# Substitutions in a nanobody against a polyketide cyclase

The target is a polyketide cyclase from Actinomycetota.

Target sequence: MRTLASVTRESSASPSAFYARWVDHDSWREWSPDTEWARVEGEVRRGARGILKPVGGPRTAFEISELEPDRVYTDVSRMPGARLTFRHEVEPTPGGSRLTVLVTLEGPLSWLWARTAFAGFERSVPADLDRLVALVEAVHAR

Starting nanobody, numbered sequentially: DVQLQASGGGSVQAGGSLRLSCVASQNVSSLDVVGWYRQVPGSQRERVALIFKSRIGYAGSVEGRFTISRDNAKNSIYLQMNNLKPEDSAVYYCRAISDGSYWGQGTQVTVSS

A model of the two together, with the target as the first chain:
Amino acid sequence: MRTLASVTRESSASPSAFYARWVDHDSWREWSPDTEWARVEGEVRRGARGILKPVGGPRTAFEISELEPDRVYTDVSRMPGARLTFRHEVEPTPGGSRLTVLVTLEGPLSWLWARTAFAGFERSVPADLDRLVALVEAVHAR
Amino acid sequence: DVQLQASGGGSVQAGGSLRLSCVASQNVSSLDVVGWYRQVPGSQRERVALIFKSRIGYAGSVEGRFTISRDNAKNSIYLQMNNLKPEDSAVYYCRAISDGSYWGQGTQVTVSS
Repeated sequence: MRTLASVTRESSASPSAFYARWVDHDSWREWSPDTEWARVEGEVRRGARGILKPVGGPRTAFEISELEPDRVYTDVSRMPGARLTFRHEVEPTPGGSRLTVLVTLEGPLSWLWARTAFAGFERSVPADLDRLVALVEAVHAR
Repeated sequence: DVQLQASGGGSVQAGGSLRLSCVASQNVSSLDVVGWYRQVPGSQRERVALIFKSRIGYAGSVEGRFTISRDNAKNSIYLQMNNLKPEDSAVYYCRAISDGSYWGQGTQVTVSS
């Protein structure tokens, strides 16, 4: 297993504001510019399946593997020889929220994917989280 | 990489005004997020104002008194601070988010009663 990114941020916004963004797949391109679109079939629930279309890459199937309202959203994408997992977590703090995003890669071709499609994640995942925090704080005046 | 240079801080009496400026090394219209944050010793940096694409957000404590703007022709971001209060005293930082998060050097604002 490879860790491609591990990032933690603080925000004055509530945990529910962040969770609402994670489960609103249509909004992902607002804060993640590498995402053209993402869709989930039916209702967002644990085990729900969807398709993500990255900028400059092929469509990728994913499944929501963990879902706890106002706390956890995890998706797992499958590709030839690897699985990519994005675990999003938010915890309440006295000042608002603490956010953690952990991106991991597993499987026999993980080394190839890490060198190619996912080589930039160490930089882009923290930037996406910073955009998400900025978006939520701009929309939810405090 | 984005380079940011902040200026315009200083000392002023309560009720006064200051305008902070931040010059960016690339076209400010291409930056996803621009904003101003402030920090007092012993505290975390806090958001003062930001522009997220077309959305503008202010901290509640400054709304109605501060105005963030950008001037694409000058590659600059501004914070107009009116009706300043002693609690506005802090080091002010400009910020930009693009392929990473970038910070300007701080500029001190001191408001005396």

All structures and binding changes here are computed predictions, unconfirmed by measurement.

## Candidate 1

Q: Binder K53 in CDR2 hydrogen-bonds to the backbone of target E30, and D99 in CDR3 forms a salt bridge with target R123. What does K53G/D99N do?

A: Predicted binding is reduced, so the starting design remains the current lead. G53 has no stable contact, N99 only grazes the target, and binder L50 loses touch with target A138. Either lost polar interaction could be responsible.

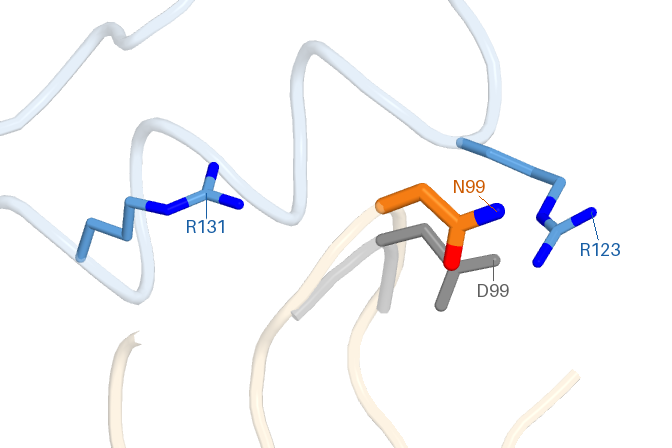
D99N beside target R123 and R131, with the old side chain gray, the new one orange and target residues blue. Only one of the repeated predictions is pictured each time, with dashes for its possible hydrogen bonds; the text follows the consensus of the predictions, so the two can differ.

## Candidate 2

Q: Binder D32 in CDR1 pairs with target R131, and I97 in CDR3 rests against target D130. How does D32Q/I97Y fare?

A: It underperforms badly in silico, with no reliable binding arrangement. Glutamine gives up the charge that complements R131, and tyrosine may crowd the target's helix.

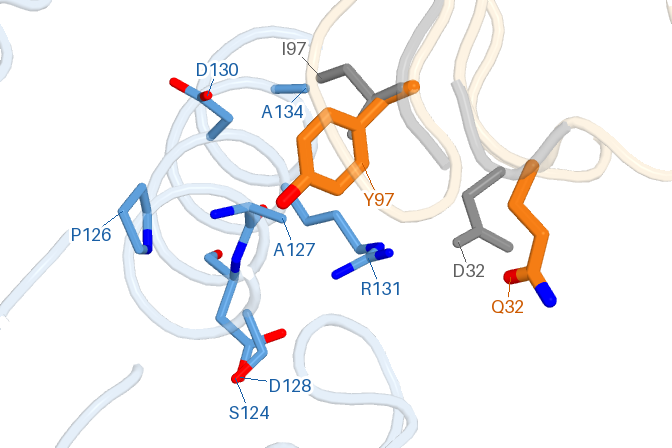
D32Q/I97Y overlaid on the earlier design's pose, near target A127, D130 and R131.

## Candidate 3

Q: Binder F52 in CDR2 lies against target R131, A134 and L135. What happens with F52L?

A: The predicted effect is strongly negative, and the nanobody cannot be placed with confidence. Leucine is still hydrophobic, so shape may be what matters here.

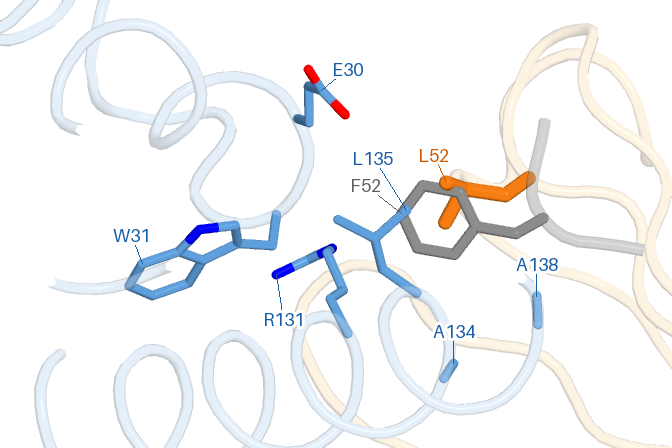
F52L near target R131, A134 and L135.

## Candidate 4

Q: In CDR2, binder R55 forms a salt bridge with target E30 and leans on L135 and V139, while binder A59 brushes target R142. What about R55L/A59K?

A: It comes out ahead in the prediction and becomes the current lead. L55 lightly contacts target L135, A138 and V139, and K59 finds no steady partner. Leucine may suit that nonpolar patch, though these sparse contacts hardly explain the gain.

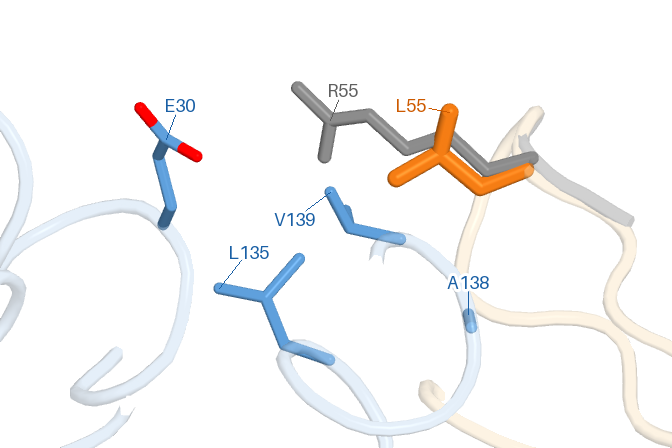
R55L near target E30, L135, A138 and V139.

## Candidate 5

Q: The backbone of binder S98 hydrogen-bonds to target R131, and binder D99 pairs with target R123. How does S98T/D99R compare?

A: It is a predicted loss. T98 keeps the backbone bond, but R99 merely skims target R123, S124, A127 and R131. Replacing an acid with a positive charge near these arginines is the likelier cause.

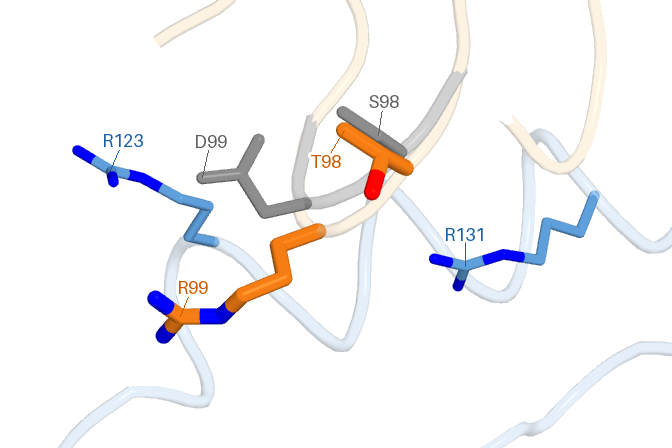
S98T/D99R beside target R123 and R131.

## Candidate 6

Q: Binder L31 in CDR1 has no steady target contact, while F52 covers target R131, A134 and L135. What does L31F/F52V do?

A: Predicted binding is improved, making this the current lead. F31 makes no lasting contact either, and V52 keeps A134 and L135. Binder framework residue R47 trades its salt bridge with target E137 for hydrogen bonds to the backbone of E137 and H140. Binder L50 gains contact with E137, while binder K53 releases target E30.

Compact valine may let the nanobody settle differently where leucine did not, but F31 could also contribute.

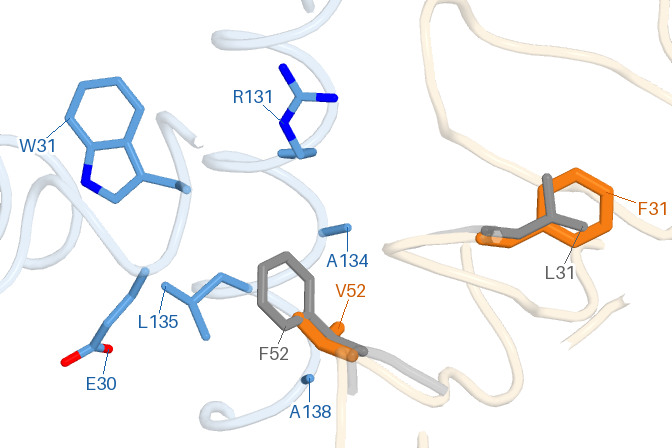
L31F/F52V near target R131, A134 and L135.

## Candidate 7

Q: Binder F31 has no stable target partner, and D99 still pairs with target R123. What follows from F31I/D99N?

A: It falls far behind in the prediction. I31 has no steady contact, and N99 only brushes target R123 and A127. Binder R47 loses its bonds to the target backbone, and binder Q44 leaves target E10. The missing charge probably matters, though I31 might also reshape CDR1.

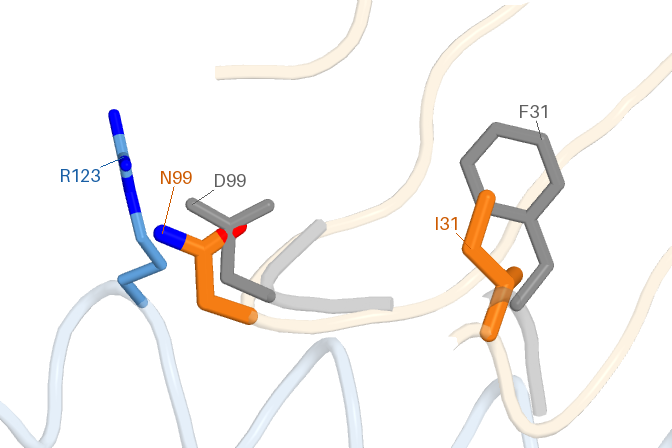
F31I/D99N, with target R123 drawn.

## Candidate 8

Q: In the current lead, binder L55 rests on target A138 and K59 hydrogen-bonds to the backbone of target R142. What if L55R/K59A restores the starting residues?

A: The result is a large predicted loss. R55 grazes target L135 and V139 without regaining E30, and A59 has no steady contact. Binder R47 reverts from backbone bonds to its salt bridge with target E137, and Q44 loses target E10. L55 and K59, singly or together, seem to support the lead's fit.

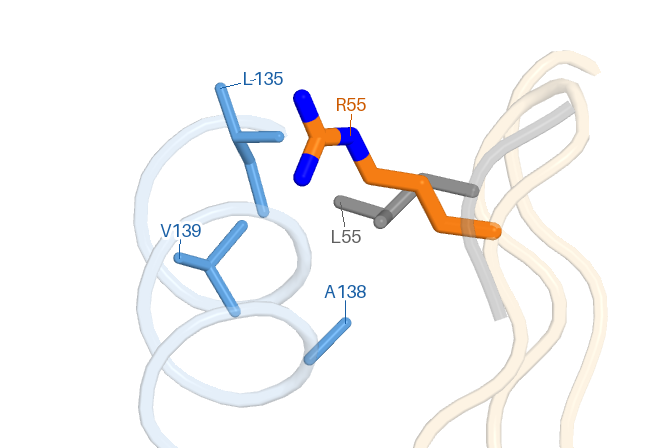
L55R beside target L135, A138 and V139.

## Candidate 9

Q: Binder K59 bonds to the backbone of target R142, and I97 sits against target D130. How does K59Y/I97W fare?

A: Predicted binding is sharply reduced, and no dependable pose emerges. Tryptophan, like tyrosine earlier, may be too bulky at 97, but neither was tried alone.

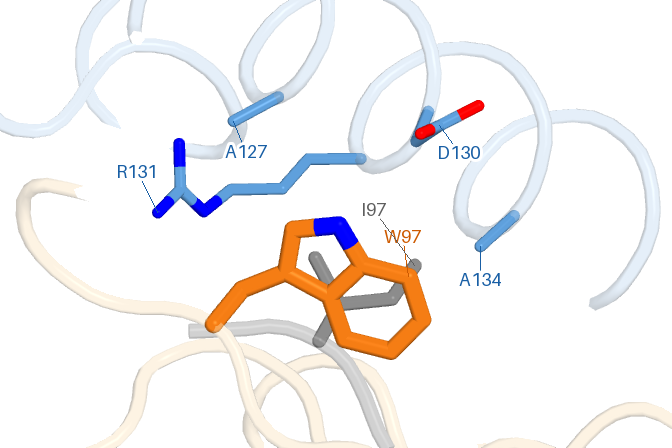
I97W near target A127, D130, R131 and A134.

## Candidate 10

Q: Binder L50 in CDR2 contacts target A134, E137 and A138, while K59 reaches target R142. What does L50M/K59Y do?

A: It underperforms by a wide margin in silico. Y59 lies against target E137 and A141 and hydrogen-bonds to the A138 backbone, but M50 only skims A134. Binder R47 again swaps its backbone bonds for the E137 salt bridge, and Q44 loses target E10. Binder V33 and K53 gain contact with target R131 and E30, respectively. The new contacts apparently cannot offset those lost.

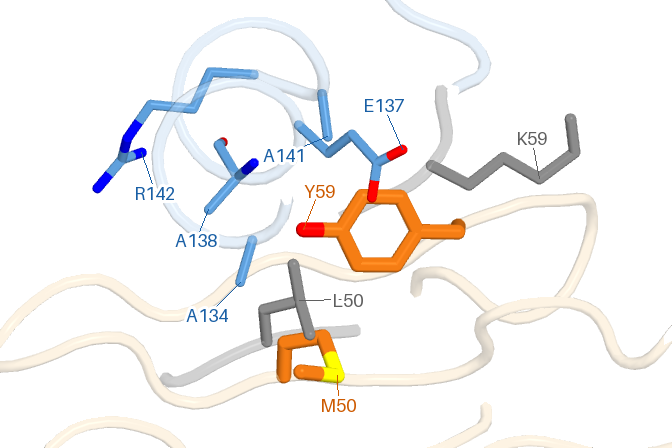
L50M/K59Y near target A134, E137, A138 and A141.

## Candidate 11

Q: Binder I97 rests against target D130. What happens with I97N alone?

A: The predicted effect is strongly negative, leaving the pose uncertain. Although D130 is charged, this spot seems to want a medium-sized nonpolar side chain, which also fits the results with aromatics.

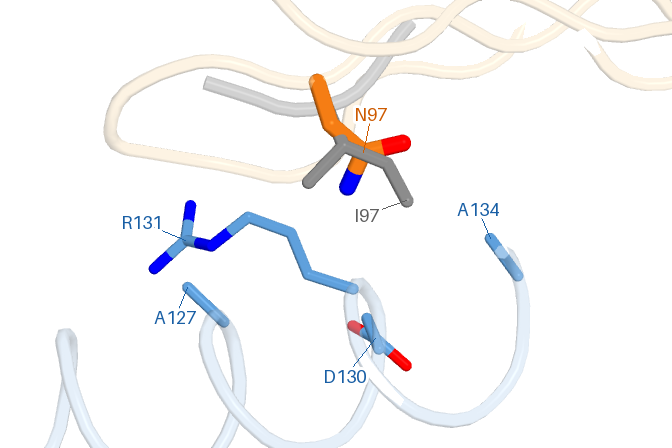
I97N overlaid on the earlier design's pose, near target D130 and R131.

## Candidate 12

Q: Binder S98 bonds through its backbone to target R131, and Y102 in CDR3 now only grazes target R123. How does S98R/Y102T compare?

A: It comes out far behind in the prediction, without a trustworthy placement. R98 may be repelled by the target's arginines, and losing Y102 could alter the loop.

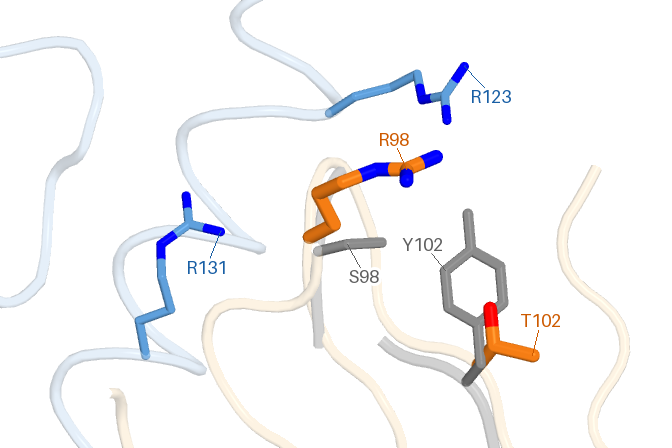
S98R/Y102T near target R123 and R131.

## Candidate 13

Q: Binder D32 and D99 form salt bridges with target R131 and R123, respectively. What about D32E/D99W?

A: Predicted binding drops steeply, and the complex has no convincing arrangement. Tryptophan removes the charge facing R123, while glutamate keeps its charge but may be too long for position 32.

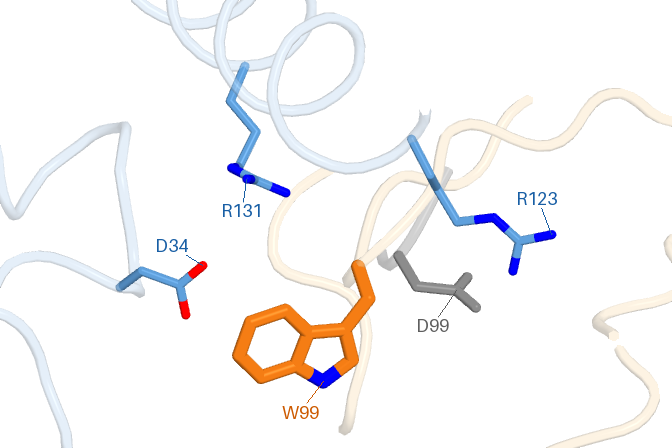
D99W near target D34, R123 and R131.

## Candidate 14

Q: Binder G100 in CDR3 makes only glancing contact with target A127. What does G100E do?

A: It outperforms in silico and becomes the current lead. E100 lies along target R123 and forms a salt bridge with it. This substitution alone accounts for the predicted gain, probably by bringing a negative charge within easy reach of the arginine.

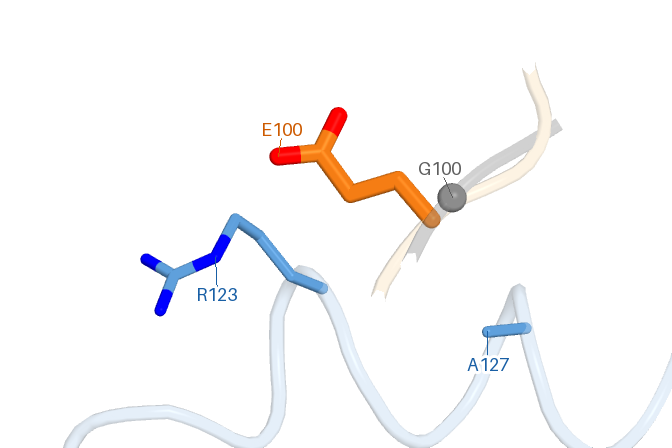
G100E beside target R123 and A127.

## Candidate 15

Q: Binder L50 nestles against target A134, E137 and A138. How does L50M fare by itself?

A: It brings a large predicted loss and no reliable pose. Branched leucine probably fits over these small alanines better than flexible methionine, which could also explain candidate 10.

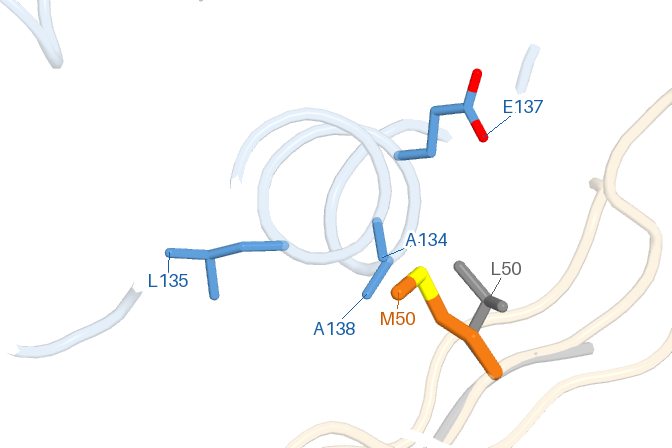
L50M overlaid on the earlier design's pose, near target A134, E137 and A138.

## Candidate 16

Q: Binder V33 in CDR1 contacts target A134, and G57 in CDR2 brushes target A138. What follows from V33L/G57D?

A: Predicted binding is greatly reduced, and the nanobody's position is unresolved. Both side chains grow where room may be scarce, and D57 adds negative charge near target E137.

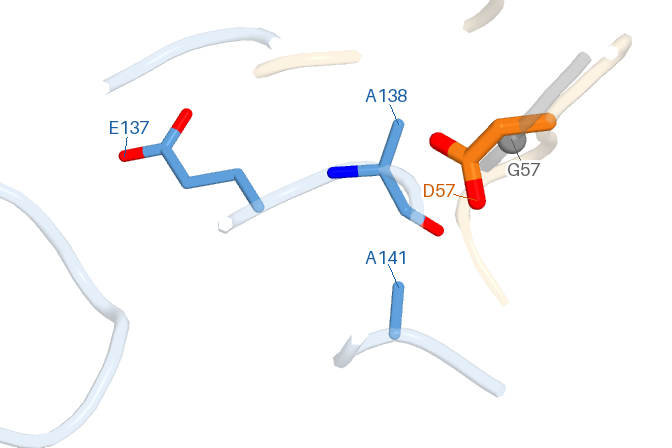
G57D near target E137, A138 and A141.

## Candidate 17

Q: Binder L50 covers target A134, E137 and A138, and V52 meets target A134 and L135. What does L50Q/V52L do?

A: The predicted effect is heavily negative, with no credible pose. Glutamine puts a polar group on a largely nonpolar patch, and leucine at 52 already fared poorly in the starting design.

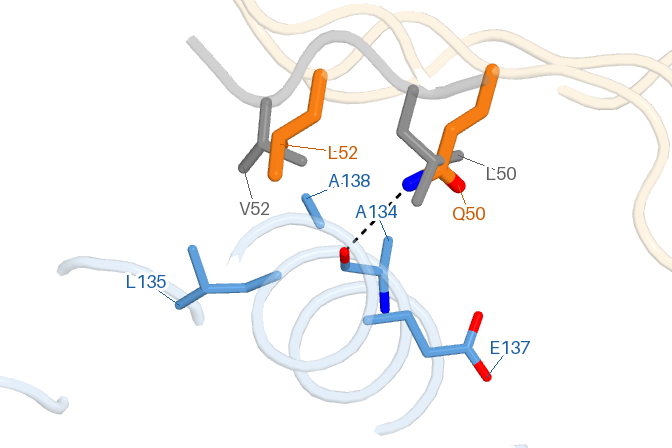
L50Q/V52L near target A134, L135, E137 and A138.

## Candidate 18

Q: Binder L55 rests on target A138 and V139, while D99 now only skims target R123 and A127. How does L55F/D99N compare?

A: It lands far behind in the prediction, and its placement is uncertain. Phenylalanine may be too large, or the charge of D99 may matter even without a salt bridge.

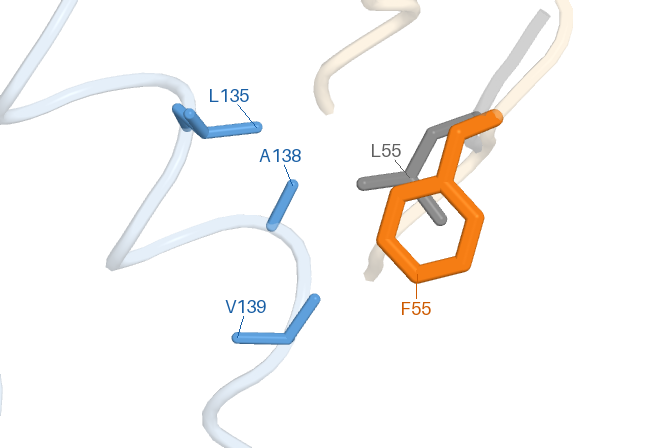
L55F overlaid on the earlier design's pose, near target L135, A138 and V139.

## The final design

Candidate 14 is the best overall, carrying L31F/F52V/R55L/A59K/G100E. Its predicted binding is much improved over the start, and its modelled interface is confident.

Final sequence: DVQLQASGGGSVQAGGSLRLSCVASQNVSSFDVVGWYRQVPGSQRERVALIVKSLIGYKGSVEGRFTISRDNAKNSIYLQMNNLKPEDSAVYYCRAISDESYWGQGTQVTVSS

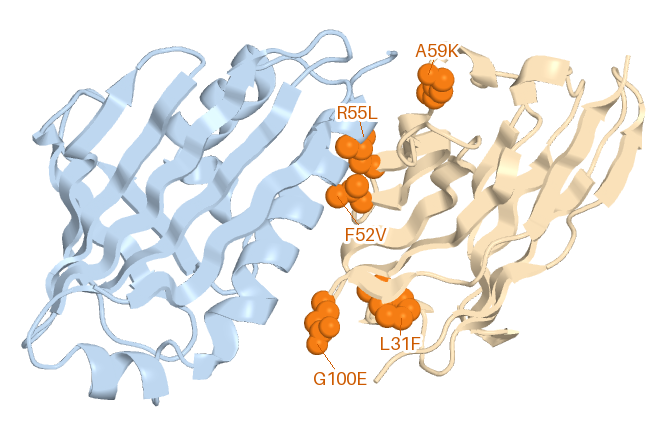
The final complex, with the target pale blue, the binder pale orange and side chains that differ from the start as orange spheres.

## What this target wants

The predictions favor a binder that follows the changing chemistry of the target's C-terminal helix. Its charged stretch calls for complementary side chains: binder E100 for target R123, D32 for R131 and R95 for D130. Binder I97 lies against D130 and R131, and the S98 backbone bonds to R131.

Farther along, target A134, L135, A138 and V139 favor modest, branched hydrophobic residues, supplied by binder V33, L50, V52 and L55. At the helix end and tail, binder R47 hydrogen-bonds to the backbone of target E137, H140 and R142, and binder G60 makes a backbone bond with target A141. Off the helix, binder Q44 contacts target E10.

The clearest things to avoid are L50M, F52L and I97N, each a large predicted loss alone. Paired substitutions also argue, less directly, against aromatics at binder 97, changes to D32, removing the acid at 99, and adding positive charge near the target's arginines.